# Side-chain replacements in a minibinder against a DUF2384 protein

A proline sits in a loop at the binding site of this target, a DUF2384 domain-containing protein from Pseudomonadota. Neighbouring helices complete the site with a mixture of nonpolar, polar and charged side chains.

Target sequence: MAQAQVAHSYAVVSGFVDSLQEPRTPYISPSRLSKALGVKVANLAELTGVHRNTLRNPSSERLQGRMREMIKAISAVAELTGDLQKAIYWYRNEPIADYGHRTAAELVADGEIEAVLAYIRDLENGARG

Starting 63-residue minibinder: MSVKEVIIKLLKIVVRFKKNGGKFTKEDDEIIKEAFRIYVFDDEYAEEAKAILELLEEAEKKQ

Predicted complex (target, then binder):
Amino acid sequence: MAQAQVAHSYAVVSGFVDSLQEPRTPYISPSRLSKALGVKVANLAELTGVHRNTLRNPSSERLQGRMREMIKAISAVAELTGDLQKAIYWYRNEPIADYGHRTAAELVADGEIEAVLAYIRDLENGARG
Amino acid sequence: MSVKEVIIKLLKIVVRFKKNGGKFTKEDDEIIKEAFRIYVFDDEYAEEAKAILELLEEAEKKQ
């Protein structure tokens, strides 16, 4: 029961992350991430909080760092729920009352990844409660 | 498999590939995937995993 839930959540998260790599490179693919999120690549500028010109260099440390943050937040919720699509929906759409009803996506774009991860940890602790 | 074990195995893959070339096995591909997960998630070892994956990419380009 708990073991089966953990195995499912691991498979969901690892499958998501594995799909985002350009094969045998150290880079998160902006095109693969945008496809997984259901957005155009150009929209990643808004979601990552980088200038659109930064998207011209997919290996940019700034872009890669922000994409890592997005993936961490989405993966944390996907692990908690066992459902990647619900995690993506939450990430993009669910207002967080504690942060002025901003979404996790808005917080990450503003550089507030640690607030998002802390909030998710609080949700996890309450769910175990 | 521990993060350190993945890093060691990835280094062995890089050394072997630089010396001999050839194909990556299914096991090699799994190690490479694990290293990518370390880059994404492990704040302590992310830069080490990234650096070794960059070495592999460089070696592959030279083949």

All structures and binding changes described here were computed predictions, not experimental observations. Each variant was made from, and compared with, the best design at that point, called the parent. All replacements were in the binder.

## 1. E60P

In helix 3, proline replaced E60, which had formed a salt bridge with target R24. The modelled interaction got weaker, and the parent was kept. P60 made no lasting target contact, although binder Y39 gained one with target P26. Both the lost charge pair and proline's tendency to disrupt helices may have contributed.

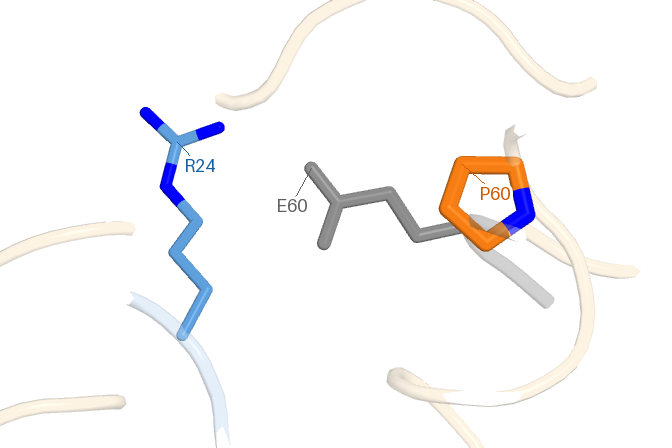
E60P beside target R24, with the old side chain in gray, the new one in orange and the target residue in blue. These views use one predicted model apiece and draw its polar contacts as dashes; the text counts only contacts that most of the models share.

## 2. I32T

I32 of helix 2, which rested against target R24, was changed to threonine. Predicted affinity stayed about the same, so the parent remained. T32 still lay against R24, suggesting that a smaller, more polar side chain could serve for this contact.

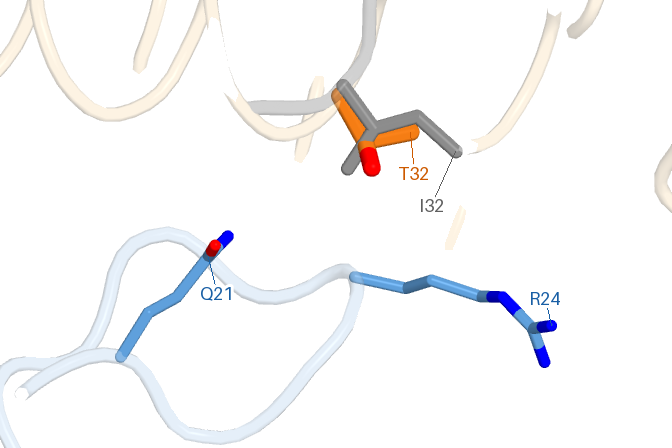
I32T with target Q21 and R24.

## 3. V40E

Glutamate replaced V40, a helix 2 residue that touched target V17 and I71 and hydrogen-bonded through its backbone to target R68. The replacement was expected to reduce affinity greatly and was discarded. The variant could not be placed reliably on the target. Burying a charge among nonpolar side chains was probably too costly.

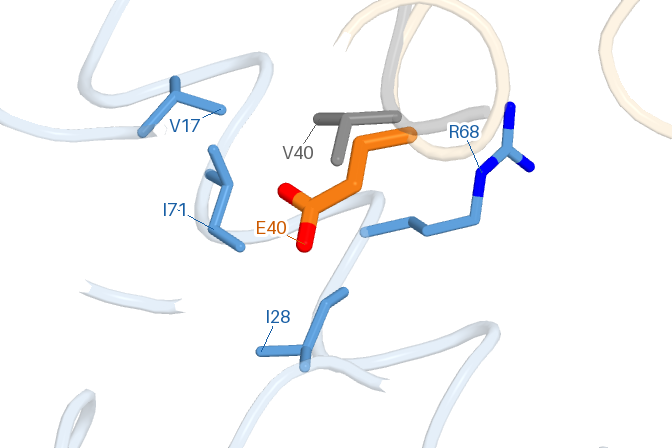
V40E laid onto the parent's pose, with target V17, I28, R68 and I71.

## 4. E57Q

E57 in helix 3 lay against target T25 and was exchanged for glutamine. The modelled interaction got stronger, making this variant the parent. Q57 only grazed target R24, T25 and P26, while binder V40 gained contact with target I28. A neutral amide may be easier than a carboxylate to shield from water beside this loop, but the contacts gave no clear explanation.

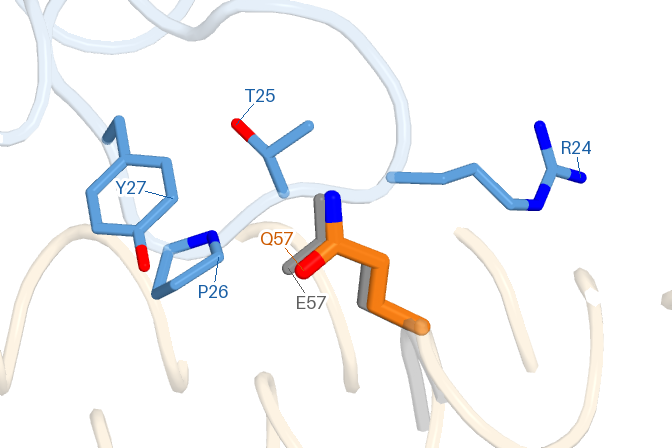
E57Q with target R24, T25, P26 and Y27.

## 5. F36W

Tryptophan replaced F36, whose ring reached from helix 2 to target V17, L20, Q21, P26, Y27 and I28. This was expected to reduce affinity, and the parent stood. W36 kept these neighbours except L20 and hydrogen-bonded to the V17 backbone, but binder V40 lost target I28. The larger ring may have disturbed nearby packing by more than the hydrogen bond repaid.

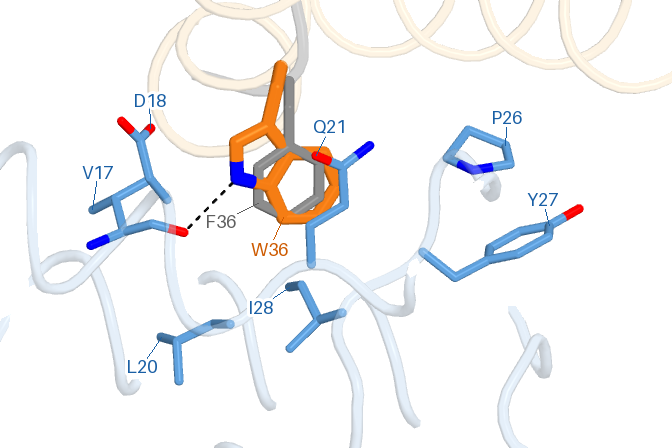
F36W among target V17, L20, Q21, P26, Y27 and I28.

## 6. L53Y

L53, in helix 3 against target P26, became tyrosine. The modelled interaction weakened, so leucine was retained. Y53 touched target T25 and P26 and hydrogen-bonded to Q21 and the T25 backbone. Elsewhere, binder R37 gained a hydrogen bond to target S14, while binder F41 lost target V13. The bulkier residue possibly shifted the binder, trading nonpolar packing for polar bonds that must compete with water.

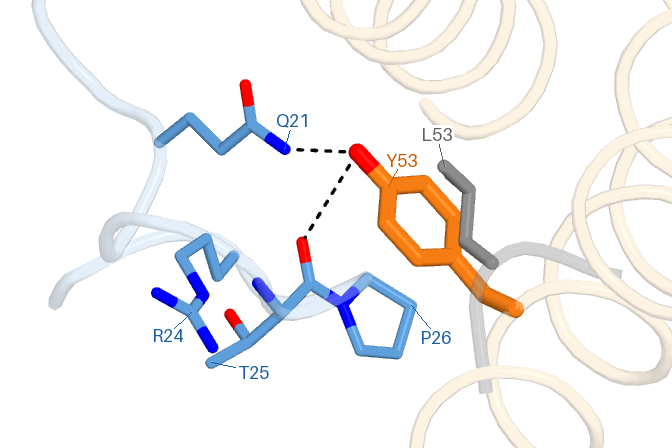
L53Y with target Q21, R24, T25 and P26.

## 7. F36L

Leucine took the place of F36 amid target V17, L20, Q21, P26, Y27 and I28. A large reduction in affinity was predicted, and the variant was dropped. Of those partners L36 reached only Q21, and binder V40 lost target V17. New contacts from binder R37 to target S14 and binder Q57 to target P26 did not compensate. Leucine apparently could not span the surface that the flat ring had covered.

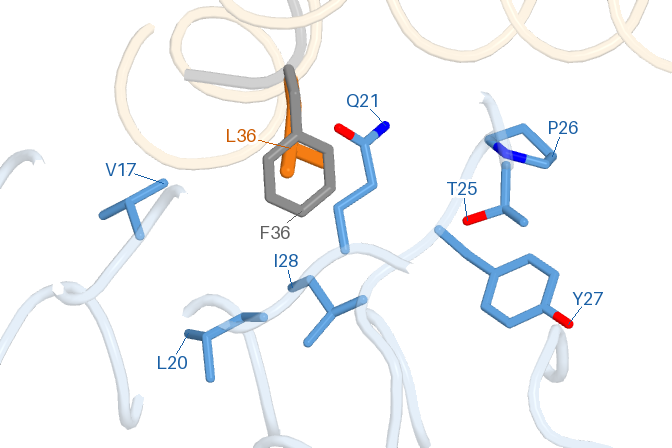
F36L among target V17, L20, Q21, P26, Y27 and I28.

## 8. E60L

E60, which in this parent only brushed target R24, was replaced by leucine. The modelled interaction became weaker, and glutamate stayed. L60 and binder I32 both settled against R24, but binder Y39 lost its hydrogen bond to target Q64, and binder V40 parted from target I28. These distant losses may have outweighed the local gains.

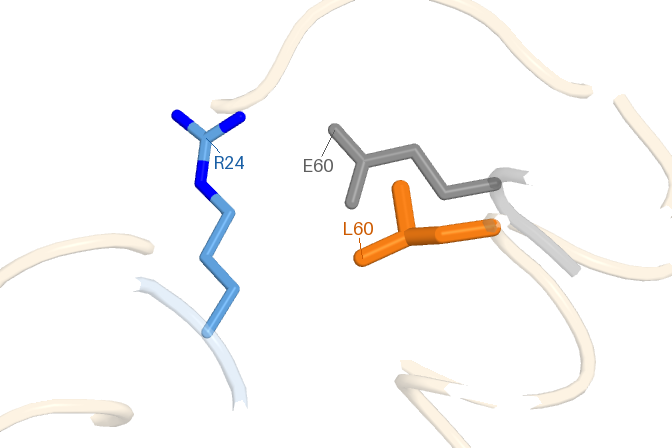
E60L beside target R24.

## 9. V40W

Tryptophan was substituted for V40, which contacted target V17, I28 and I71 and made a backbone hydrogen bond to target R68. The modelled interaction got far weaker, leaving the parent in place. No dependable bound arrangement emerged, most likely because the indole ring was too large for the space valine had occupied.

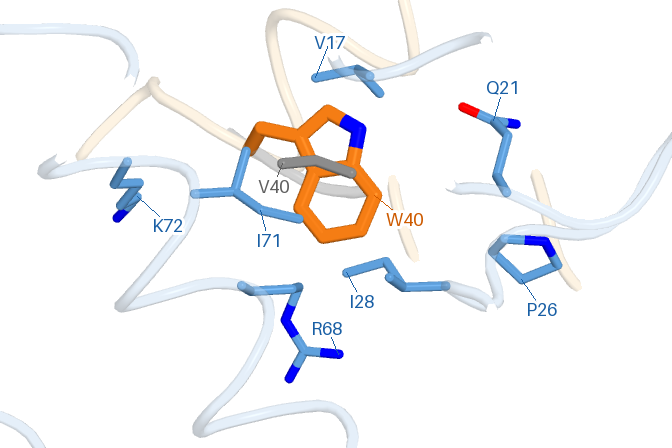
V40W with target V17, I28, R68, I71 and nearby residues.

## 10. V40I

The same valine, between target V17, I28 and I71, was changed to isoleucine. This replacement was expected to enhance affinity and was carried forward. I40 touched I28 and I71, though no longer V17, and kept the backbone bond to target R68. Binder I32, L53 and Q57 gained contacts with target R24, T25 and Y27, respectively. Binder F36 lost target L20, and binder Y39 lost target I28 and Q64. The extra carbon plausibly improved the fit and seated the binder closer to the loop.

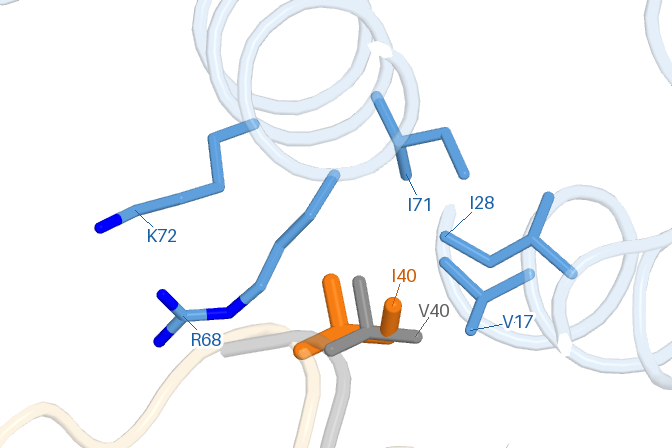
V40I with target V17, I28, R68, I71 and K72.

## 11. R37K

Lysine replaced R37 of helix 2, which hydrogen-bonded to target Y10 and formed a salt bridge with target D18. The modelled interaction strengthened, and the variant became the parent. K37 gave up Y10 but preserved the salt bridge, hydrogen-bonded to target S14 and lay along S14 and V17. The slimmer side chain seemed to fit this target helix more closely while supplying the same charge.

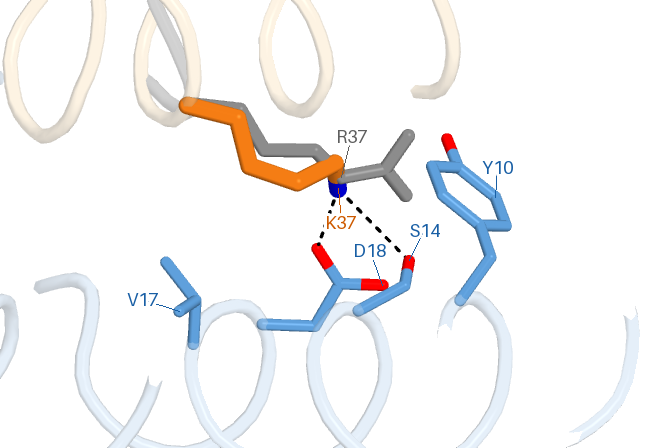
R37K with target Y10, S14, V17 and D18.

## 12. E34I

E34 in helix 2, hydrogen-bonded to target Y10, was exchanged for isoleucine. Expected affinity was essentially unchanged, and the replacement was not adopted. I34 had no persistent target partner, while binder E54 gained a hydrogen bond to target Y27. Either the Y10 bond was worth little or the new one offset its loss.

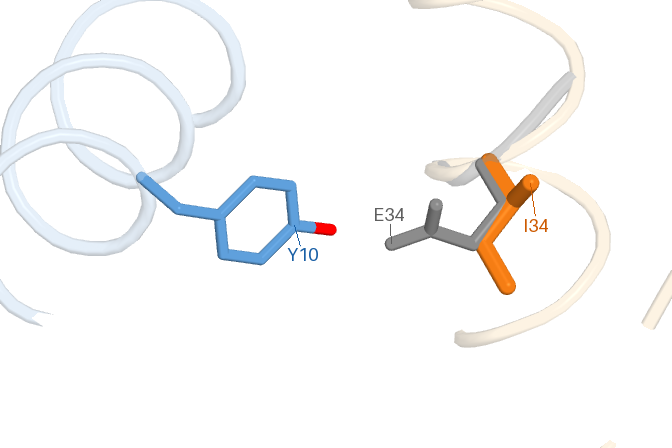
E34I beside target Y10.

## 13. E60I

Isoleucine replaced E60, which in this parent formed a salt bridge with target R24. The modelled interaction held about steady, so the parent was kept. I60 leaned on R24, perhaps substituting packing for the charge pair. That contact did not explain why leucine had fared worse, although leucine had been tried in a different parent.

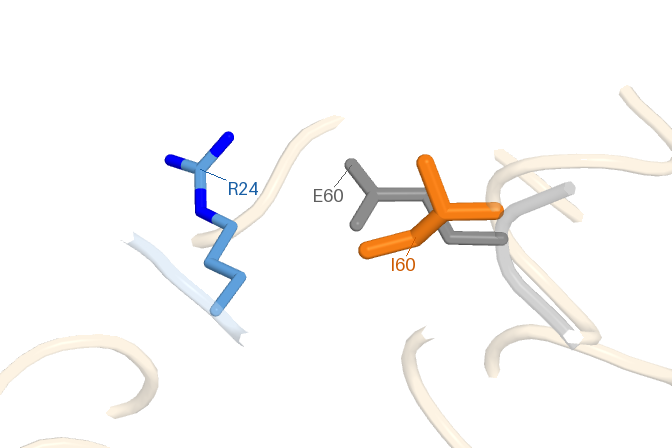
E60I beside target R24.

## 14. F36H

F36, now surrounded by target V17, Q21, P26, Y27 and I28, became histidine. The replacement was expected to reduce affinity sharply and was set aside. H36 retained only Q21 and I28. Binder I32, K33 and K37 lost their packing with target R24, D18 and V17, respectively, although binder Y39 and E54 gained contacts. A smaller, polar ring was probably a poor match for this largely nonpolar surface.

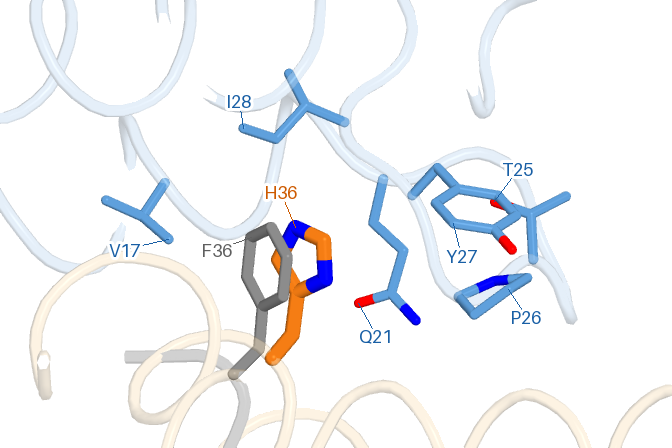
F36H among target V17, Q21, P26, Y27 and I28.

## 15. K37G

Glycine was substituted for K37, which engaged target S14, V17 and D18. The modelled interaction got much weaker, and lysine was retained. G37 made no stable target contact, and binder Q57 lost target Y27. Removing the side chain eliminated its salt bridge, hydrogen bond and packing together, and glycine may also have loosened helix 2.

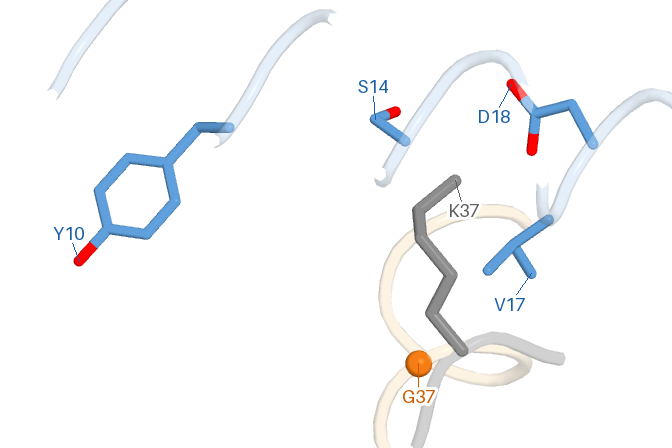
K37G with target Y10, S14, V17 and D18.

## 16. I40W

I40, in contact with target I28 and I71 and bonded through its backbone to target R68, was changed to tryptophan. Predicted affinity fell steeply, and isoleucine stayed. As with V40W, the binder's placement was uncertain, again suggesting too little room for so large a ring.

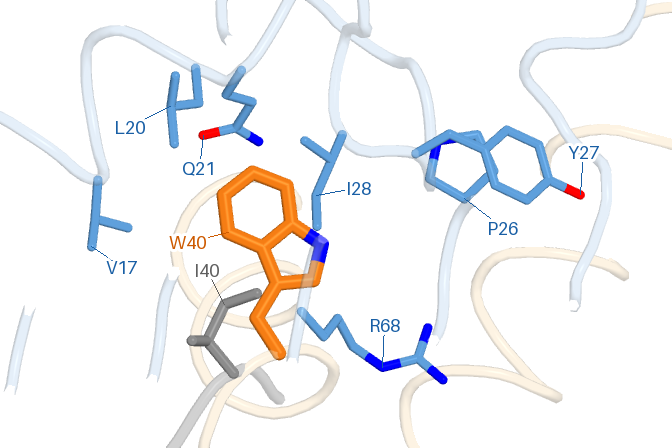
I40W with target V17, I28, R68 and nearby residues.

## 17. A46V

Valine replaced A46, a helix 3 residue in marginal contact with target R68. The modelled interaction was weaker, and the parent remained. V46 likewise only skimmed R68, while binder K37 lost target V17. The local contacts did not explain the result, though valine suits helices less well than alanine.

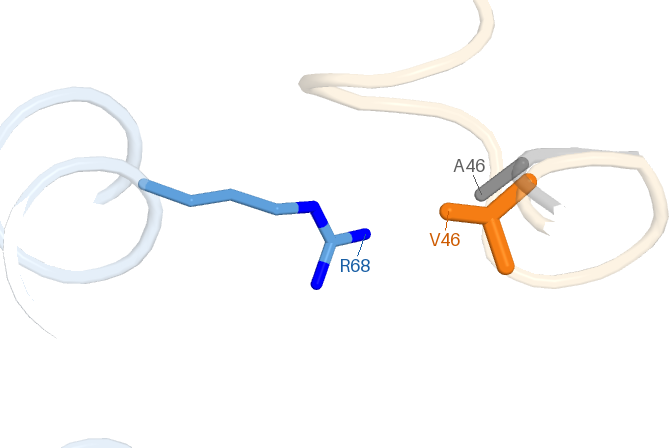
A46V beside target R68.

## The final design and what the target favored

The best design was variant 11, carrying E57Q+V40I+R37K. Its interface was predicted with confidence, and its modelled interaction was far stronger than that of the starting design.

Final sequence: MSVKEVIIKLLKIVVRFKKNGGKFTKEDDEIIKEAFKIYIFDDEYAEEAKAILELLQEAEKKQ

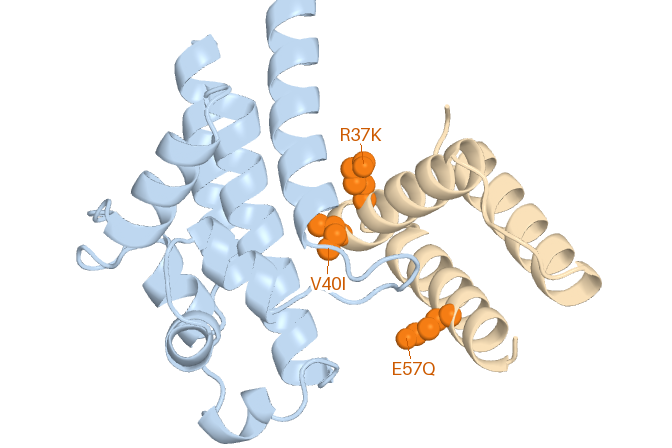
The final complex, with the target in pale blue, the binder in pale orange and side chains differing from the start as orange spheres.

The predictions favored an interface built on binder helix 2, with closely fitted nonpolar side chains. Position 36 did best with phenylalanine, spanning target V17 and the loop around P26. Position 40 called for a modest branched aliphatic residue, preferably isoleucine, against target I28 and I71. Position 37 favored lysine, which paired with target D18 while lying along S14 and V17. Binder F41 extended the interface to target V13, K72 and S75, and binder Y39 and D43 met target R68 and K72, but none of these was varied.

In helix 3, facing the target loop, the predictions preferred leucine to tyrosine at 53 and glutamine to glutamate at 57. Peripheral positions were more tolerant, accepting threonine at 32 and isoleucine at 34 or 60 without gain. The predictions argued most strongly against glutamate or tryptophan at 40, leucine or histidine at 36, and glycine at 37, and less strongly against tryptophan at 36, valine at 46, and proline or leucine at 60. Overall, they favored preserving the snug central packing over adding hydrogen bonds with larger side chains.